Researcher: The target is [ribosomal protein bS18]-alanine N-acetyltransferase from Actinomycetes.

Target sequence: MTAHSEPLTVGGLTRADAQRCAELEAQLFDGDDPWPAAAFHRELASAHNHYVGARVGETLVGYAGISRLGRTPPYEYEVHTIGVDPAYQGRGIGRRLLDELLTFADGGAVYLEVRTDNEAAIGLYASVGFERIGLRRRYYRVSGADAYTMRREPT

Starting minibinder: MRELVEEVVEFLRREGQSDEALERLREKLRRYVEEQTRETGREWEIRASKYRIQIDTPDGDTHVIYIMDMGVELDGPERLFIPFD

A model of the two together, with the target as the first chain:
Amino acid sequence: MTAHSEPLTVGGLTRADAQRCAELEAQLFDGDDPWPAAAFHRELASAHNHYVGARVGETLVGYAGISRLGRTPPYEYEVHTIGVDPAYQGRGIGRRLLDELLTFADGGAVYLEVRTDNEAAIGLYASVGFERIGLRRRYYRVSGADAYTMRREPT
Amino acid sequence: MRELVEEVVEFLRREGQSDEALERLREKLRRYVEEQTRETGREWEIRASKYRIQIDTPDGDTHVIYIMDMGVELDGPERLFIPFD
């Protein structure tokens, strides 16, 4: 027996996590405009944003962030990034992170972009009520990949 | 597209972000898109919600205007942010 599950915890992302997030971004989103640590620092500094991390023991294995749009309710929201360490995928961590973002959105409309060939992510988003509402051609600059825009109706 | 975002910012500075002002802004942007279609002879499209306006150009580009508490963000071939202050 070489592995034991340590408990998964989800909590706020901090500045100390930014470098690890950038490393995961580079791993997950090669060619799809991965975020550097500075982008995470900027996101974490904004009061309109909500960023969470998933940890197994002390290791950050996933992260997600959402931004609130507008000045007055009903607000709308945009998911900015969501990522899970490839070694930890397939364990429901992405769903757990997504649920935290939807709780923050508090029933408001939520938008995101997802690569058109990312069937797993599209399936996850559909399972919580996102629907495709558009196509953004060549959304990713380097790879030239297309993205769907998906929207979750307000509840 | 920077020029349109500058107009959106100036509108919001002047009119504020009441529901009525935001509806007038959406109507203004819908008319802009209709005029672009008429002037170019090619189909421009717009999809707008309270705080998110997407404009698709005939060249296949998508431009999204996000209305934020402190400014307006453009996401698309150009990416920029213009604060209200």
């Amino acid at each position: 027996m070489t592995a034991h599950s340590e408990p998964l915890t989800v909590g706020g992302l901090t500045r100390a996590d930014a470098q690890r997030c950038a490393e995961l971004e580079a791993q997950l989103f090669d060619g799809d405009d991965p975020w550097p640590a500075a982008a995470f620092h900027r996101e974490l500094a904004s009061a309109h944003n909500h960023y969470v991390g998933a940890r197994v023991g002390e290791t950050l294995v996933g992260y997600a962030g959402i931004s609130r749009l507008g000045r007055t309710p009903p607000y709308e929201y945009e998911v900015h990034t969501i990522g899970v360490d490839p070694a930890y995928q397939g364990r429901g961590i992405g769903r757990r992170l997504l649920d935290e973002l939807l709780t923050f959105a508090d029933g408001g409309a939520v938008y995101l972009e997802v690569r058109t060939d990312n069937e797993a992510a599209i399936g996850l988003y559909a399972s919580v009520g996102f629907e495709r509402i558009g196509l953004r051609r060549r959304y990713y600059r380097v790879s030239g990949a297309d993205a769907y825009t998906m929207r979750r109706e307000p509840t | 597209m920077r020029e349109l975002v500058e107009e959106v910012v100036e509108f919001l500075r002047r009119e504020g972000q009441s529901d009525e002002a935001l509806e007038r802004l959406r109507e203004k942007l819908r008319r802009y898109v209709e005029e672009q279609t008429r002037e170019t002879g090619r189909e421009w499209e717009i999809r707008a919600s309270k705080y998110r306006i997407q404009i698709d150009t005939p060249d296949g580009d998508t431009h999204v205007i996000y209305i934020m508490d402190m400014g307006v963000e453009l996401d698309g071939p150009e990416r920029l942010f213009i604060p209200f202050d």

Modeller: Every structure and outcome here is a computed prediction, not a measurement.

Researcher: Binder S49 hydrogen-bonds to target E76 and Y111, and K50 to the backbone of target T72 and P73. How does S49A+K50P change binding?

Modeller: It sharply erodes predicted binding. Both new residues merely graze the target, probably because alanine lacks the hydroxyl and proline cannot donate hydrogen bonds.

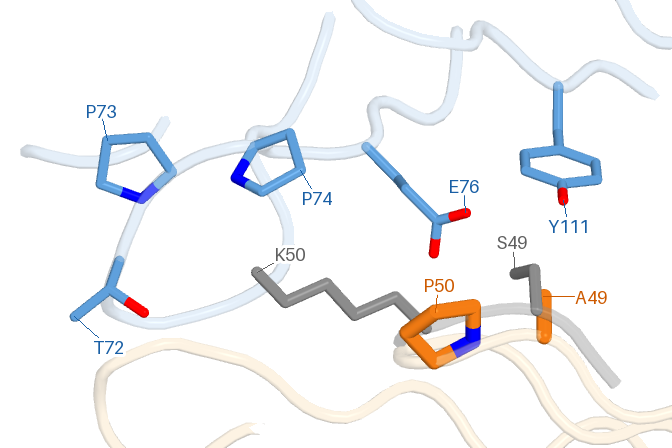
S49A+K50P, with old side chains gray, new ones orange, and target T72, P73, E76 and Y111 blue. Only one of the repeated predictions is pictured each time, with dashes for its possible hydrogen bonds; a bond that most other predictions lack is treated as absent in the text.

Researcher: Is S49R+K50Y, at those same hydrogen-bonding positions, likely to be harmful?

Modeller: Yes, likely very harmful. No reliable pose emerges; arginine may be too bulky for the serine's place.

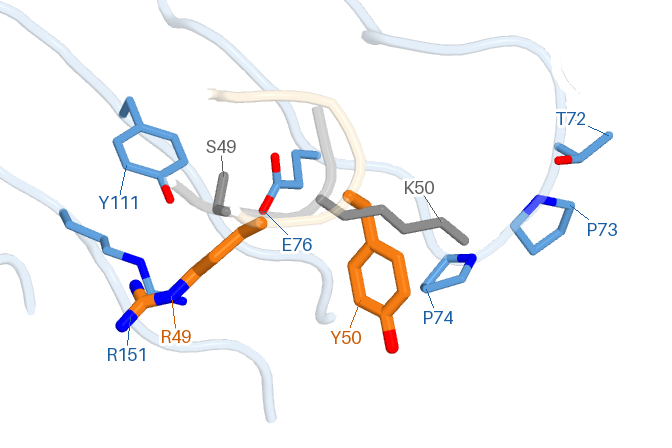
S49R+K50Y beside target P74, E76 and Y111.

Researcher: Binder R52 and D75 form salt bridges with target E113 and R136, while binder P77 and R79 lie by target R141. Does R52K+D75Q+P77D+R79Q weaken or strengthen the grip?

Modeller: It greatly weakens the predicted grip. The binder's placement becomes uncertain, possibly because both bridges are disturbed.

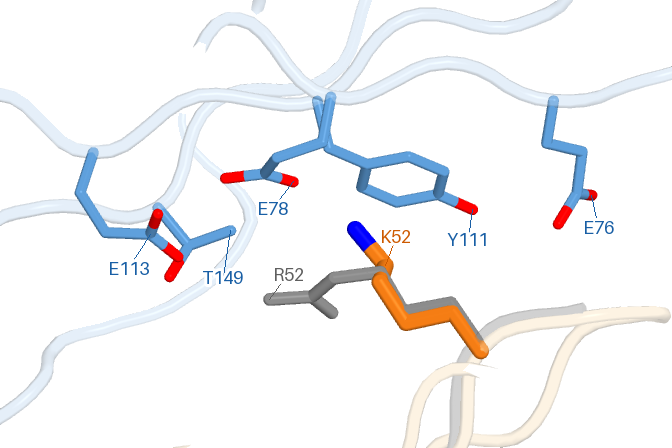
R52K overlaid on the parent pose, near target Y111 and E113.

Researcher: Binder R47 hydrogen-bonds to target I133's backbone, and R52 rests against target Y111. What does R47Y+R52E do?

Modeller: Modelled binding falls steeply, with no dependable pose. Glutamate may be repelled by target E113.

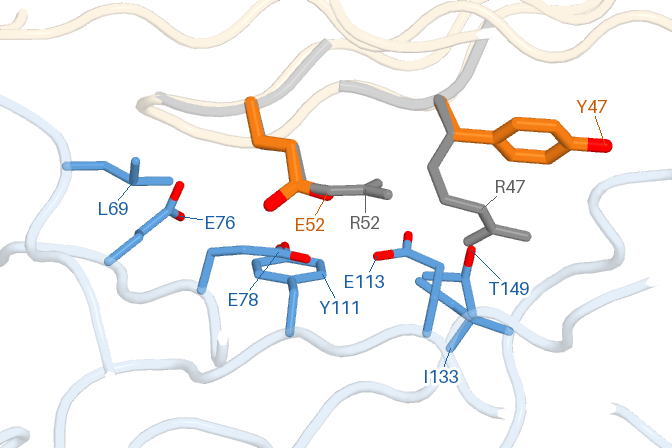
R47Y+R52E overlaid on the parent pose, near target E113 and I133.

Researcher: Binder M68 touches target L69, and D69 pairs with target R71. Is M68F+D69N harmful?

Modeller: Yes, likely severely. Without a trustworthy pose, contacts cannot explain why.

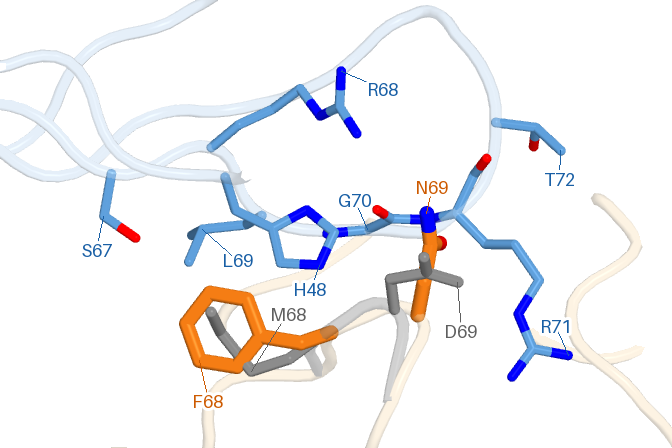
M68F+D69N overlaid on the parent pose, near target H48, L69 and R71.

Researcher: On one binder strand, T62 leans on target R136 and M68 on target L69. Does T62S+M68K weaken or strengthen the grip?

Modeller: It strengthens the predicted grip, and this mutant becomes the parent sequence. Both contacts persist, binder V64 meets target R136, and binder K50 leaves target P74. These small shifts do not clearly explain the gain.

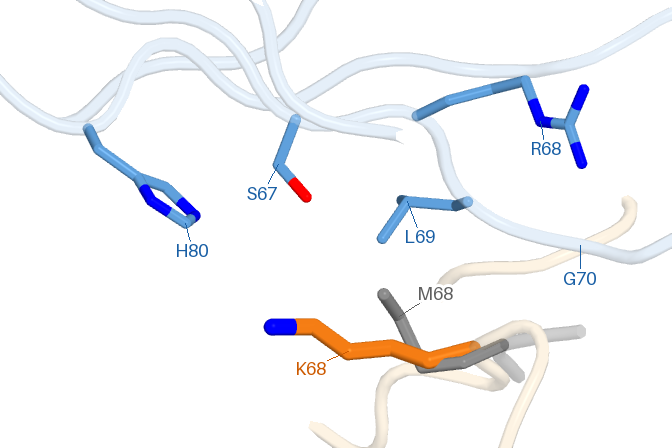
M68K beside target S67, L69 and H80.

Researcher: How does R52E+D75N, replacing the partners of target E113 and R136, change binding?

Modeller: It badly erodes predicted binding. Binder E52 pairs with target R136 and N75 bonds to target Y139, but binder S49 and K50 lose hydrogen bonds. The new pairings apparently cannot compensate.

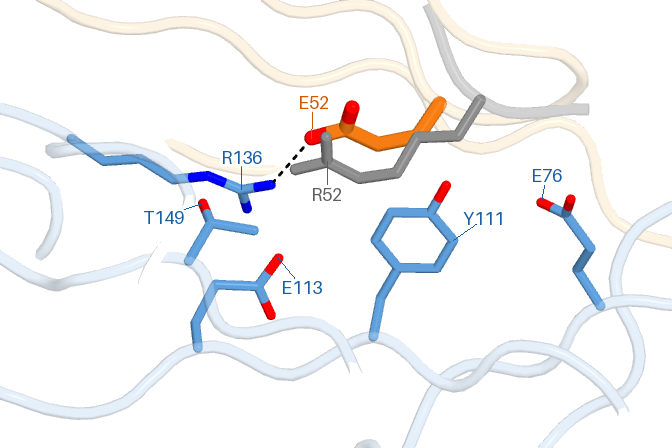
R52E beside target Y111, E113 and R136.

Researcher: Binder Q17 touches target R71, Y51 hydrogen-bonds to target T72, R52 pairs with target E113, and S62 meets target R136. Is Q17E+Y51H+R52N+S62A harmful?

Modeller: Yes, likely very harmful. Binder E17 and A62 keep their neighbours, but H51 loses target T72 and N52 loses the bridge. Binder K50 also sheds hydrogen bonds, suggesting a loosened loop.

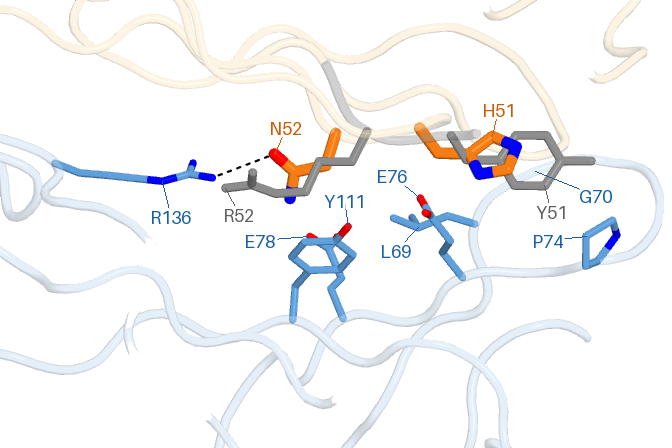
Y51H+R52N beside target L69, E76 and Y111.

Researcher: Binder Y66 hydrogen-bonds to target E78, while R52, D75 and R79 pair with target E113, R136 and D33. Does R52F+Y66R+D75H+R79Y weaken or strengthen the grip?

Modeller: It greatly weakens the modelled grip. Binder R66 bridges to target E78 and E113, but the pose shifts. Losing the original bridges and binder S49's hydrogen bonds probably outweighs that.

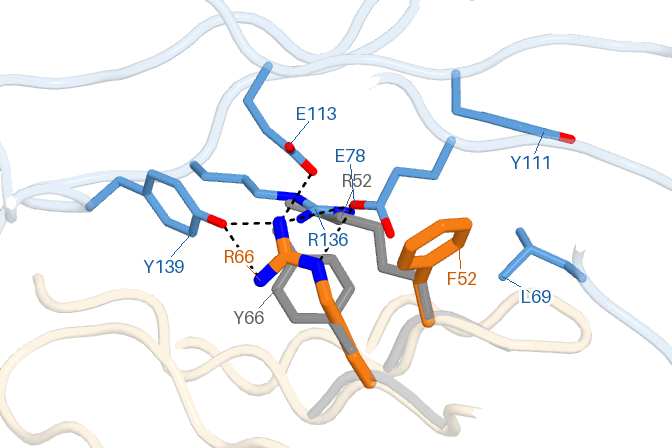
R52F+Y66R near target E78, Y111 and E113, with the old binder overlaid on the new pose.

Researcher: Binder R47 holds target I133, Y66 lies against target L69 and E78, and binder D56 and M70 have no steady partner. How does R47Q+D56T+Y66F+M70Q change binding?

Modeller: It boosts predicted binding, and all four replacements enter the parent sequence. Binder F66 keeps the packing without the hydroxyl, while Q47 only brushes target I133. The lost hydrogen bonds seem dispensable, though no single replacement can be credited.

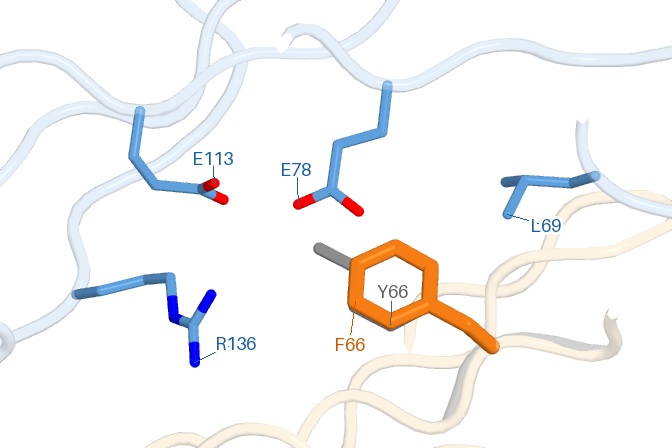
Y66F beside target L69 and E78.

Researcher: Binder Q17 touches target R71, and D59's backbone bonds to target R138. Is Q17D+D59E harmful?

Modeller: No, likely neutral, so the parent sequence stays. Binder E59 keeps the backbone bond. D17 scarcely reaches target R71 and binder D69 loses its bridge there, suggesting neither contact is essential.

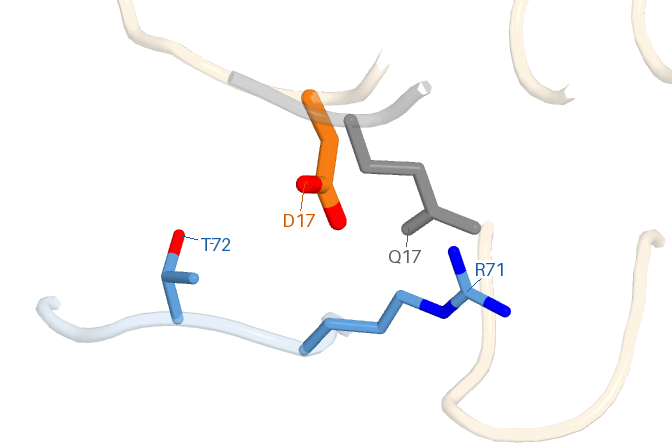
Q17D beside target R71 and T72.

Researcher: Binder Q47 and G76 skim the target, F66 contacts target L69 and E78, and D75 pairs with target R136. Does Q47K+F66V+D75S+G76T weaken or strengthen the grip?

Modeller: It weakens the predicted grip. Binder V66 no longer reaches target E78, S75 offers target R136 hydrogen bonds but no charge, and binder R79 loses its bridge. Reduced packing and charge pairing may both contribute.

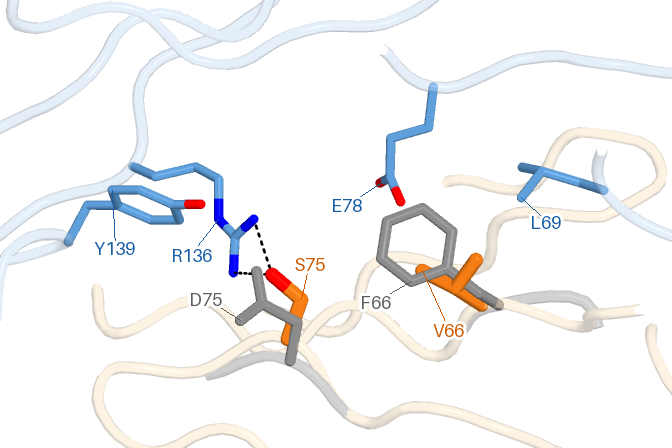
F66V+D75S beside target L69, E78 and R136.

Researcher: Binder D61 pairs with target R138, and K68 rests on target L69. What does D61K+K68I do?

Modeller: Predicted binding drops sharply, leaving no credible pose. Lysine facing target R138 may be repelled, though K68I could share the blame.

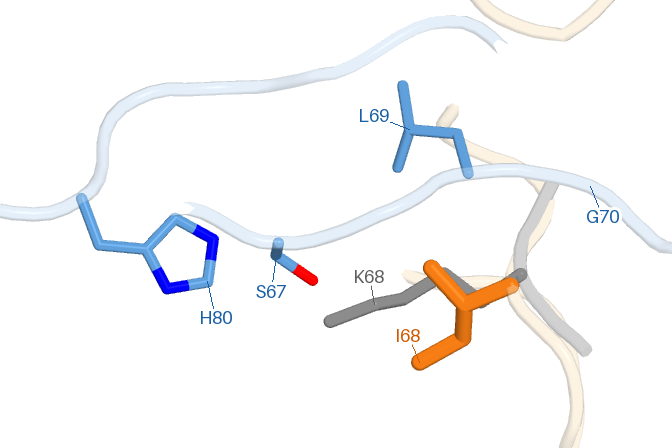
K68I overlaid on the parent pose, near target S67, L69 and H80.

Researcher: Binder K50 and Y51 hydrogen-bond to target T72, while D69 and D75 pair with target R71 and R136. Is K50N+Y51F+D69W+D75V harmful?

Modeller: Yes, likely harmful. All four keep bonds made through their own backbones, but those side-chain interactions vanish, which probably accounts for the decline.

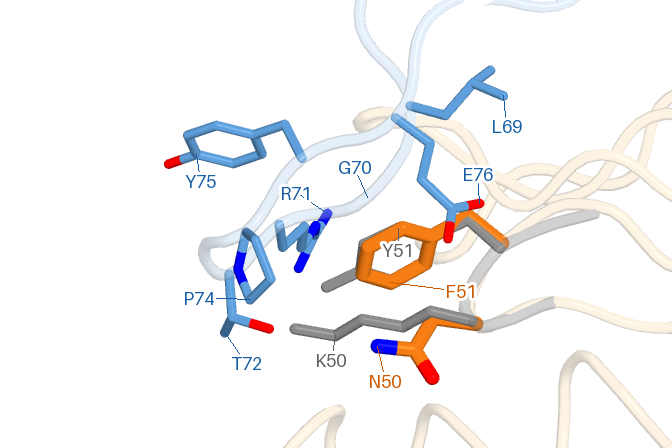
K50N+Y51F beside target L69, T72 and E76.

Researcher: Binder Q17 meets target R71, Q47 brushes target I133, F66 contacts target L69 and E78, and R79 pairs with target D33. Does Q17N+Q47I+F66M+R79L weaken or strengthen the grip?

Modeller: Neither: the predicted grip is essentially unchanged, and the parent sequence stays. Binder N17 hardly makes contact, L79 disengages, and M66 keeps only target L69. New contacts from binder I47 to target I133, and Q54 to target R136 and T149, may compensate.

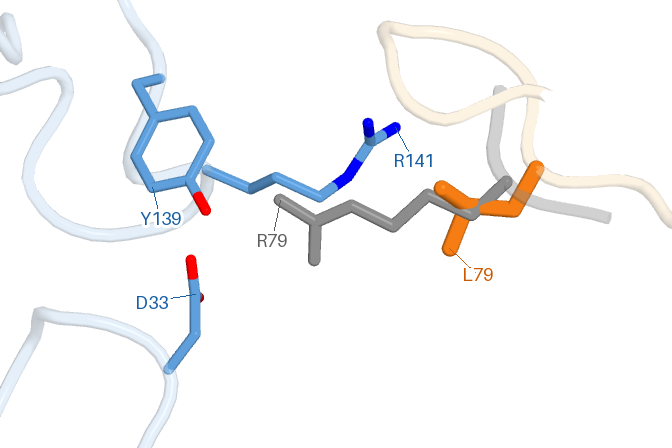
R79L beside target D33, Y139 and R141.

Researcher: Binder Q54 grazes target R136, F66 lies on target L69, I67 bonds backbone to backbone with target G70, and R79 pairs with target D33. How does Q54K+F66L+I67H+R79K change binding?

Modeller: It severely erodes predicted binding. No convincing pose remains, so the cause is unclear, though lysine near target R136 could be unfavorable.

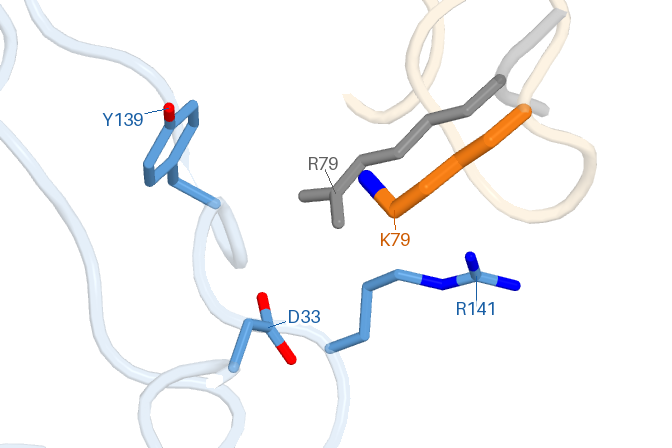
R79K overlaid on the parent pose, near target D33, Y139 and R141.

Researcher: Which design is best overall?

Modeller: The one carrying R47Q+D56T+T62S+Y66F+M68K+M70Q. It is predicted to bind far better than the start, with a confidently modelled interface.

Final sequence: MRELVEEVVEFLRREGQSDEALERLREKLRRYVEEQTRETGREWEIQASKYRIQITTPDGDSHVIFIKDQGVELDGPERLFIPFD

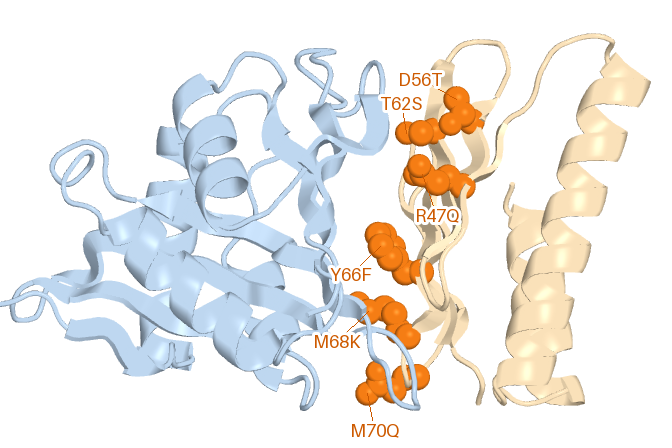
The final complex, with the target pale blue, the binder pale orange and replaced side chains as orange spheres.

Researcher: What does this target want from a binder?

Modeller: The predictions favor a hydrogen-bonding binder loop: small, polar S49 against target E76 and Y111, with K50 and Y51 reaching target T72. They also favor complementary charges, with binder R52 facing target E113, and acidic D75 and D61 facing target R136 and R138. Every mutant altering these residues fares worse, although none alters just one.

Beside binder I67's backbone bond to target G70, the favored design sets F66 and K68 against target L69. Methionine also appears tolerable at binder position 66, and positions 17, 47 and 79 seem more forgiving. The predictions argue against stripping the loop's polar groups, neutralizing or reversing the charges at binder positions 52, 61 and 75, or gaining new salt bridges at the cost of the loop's hydrogen bonds.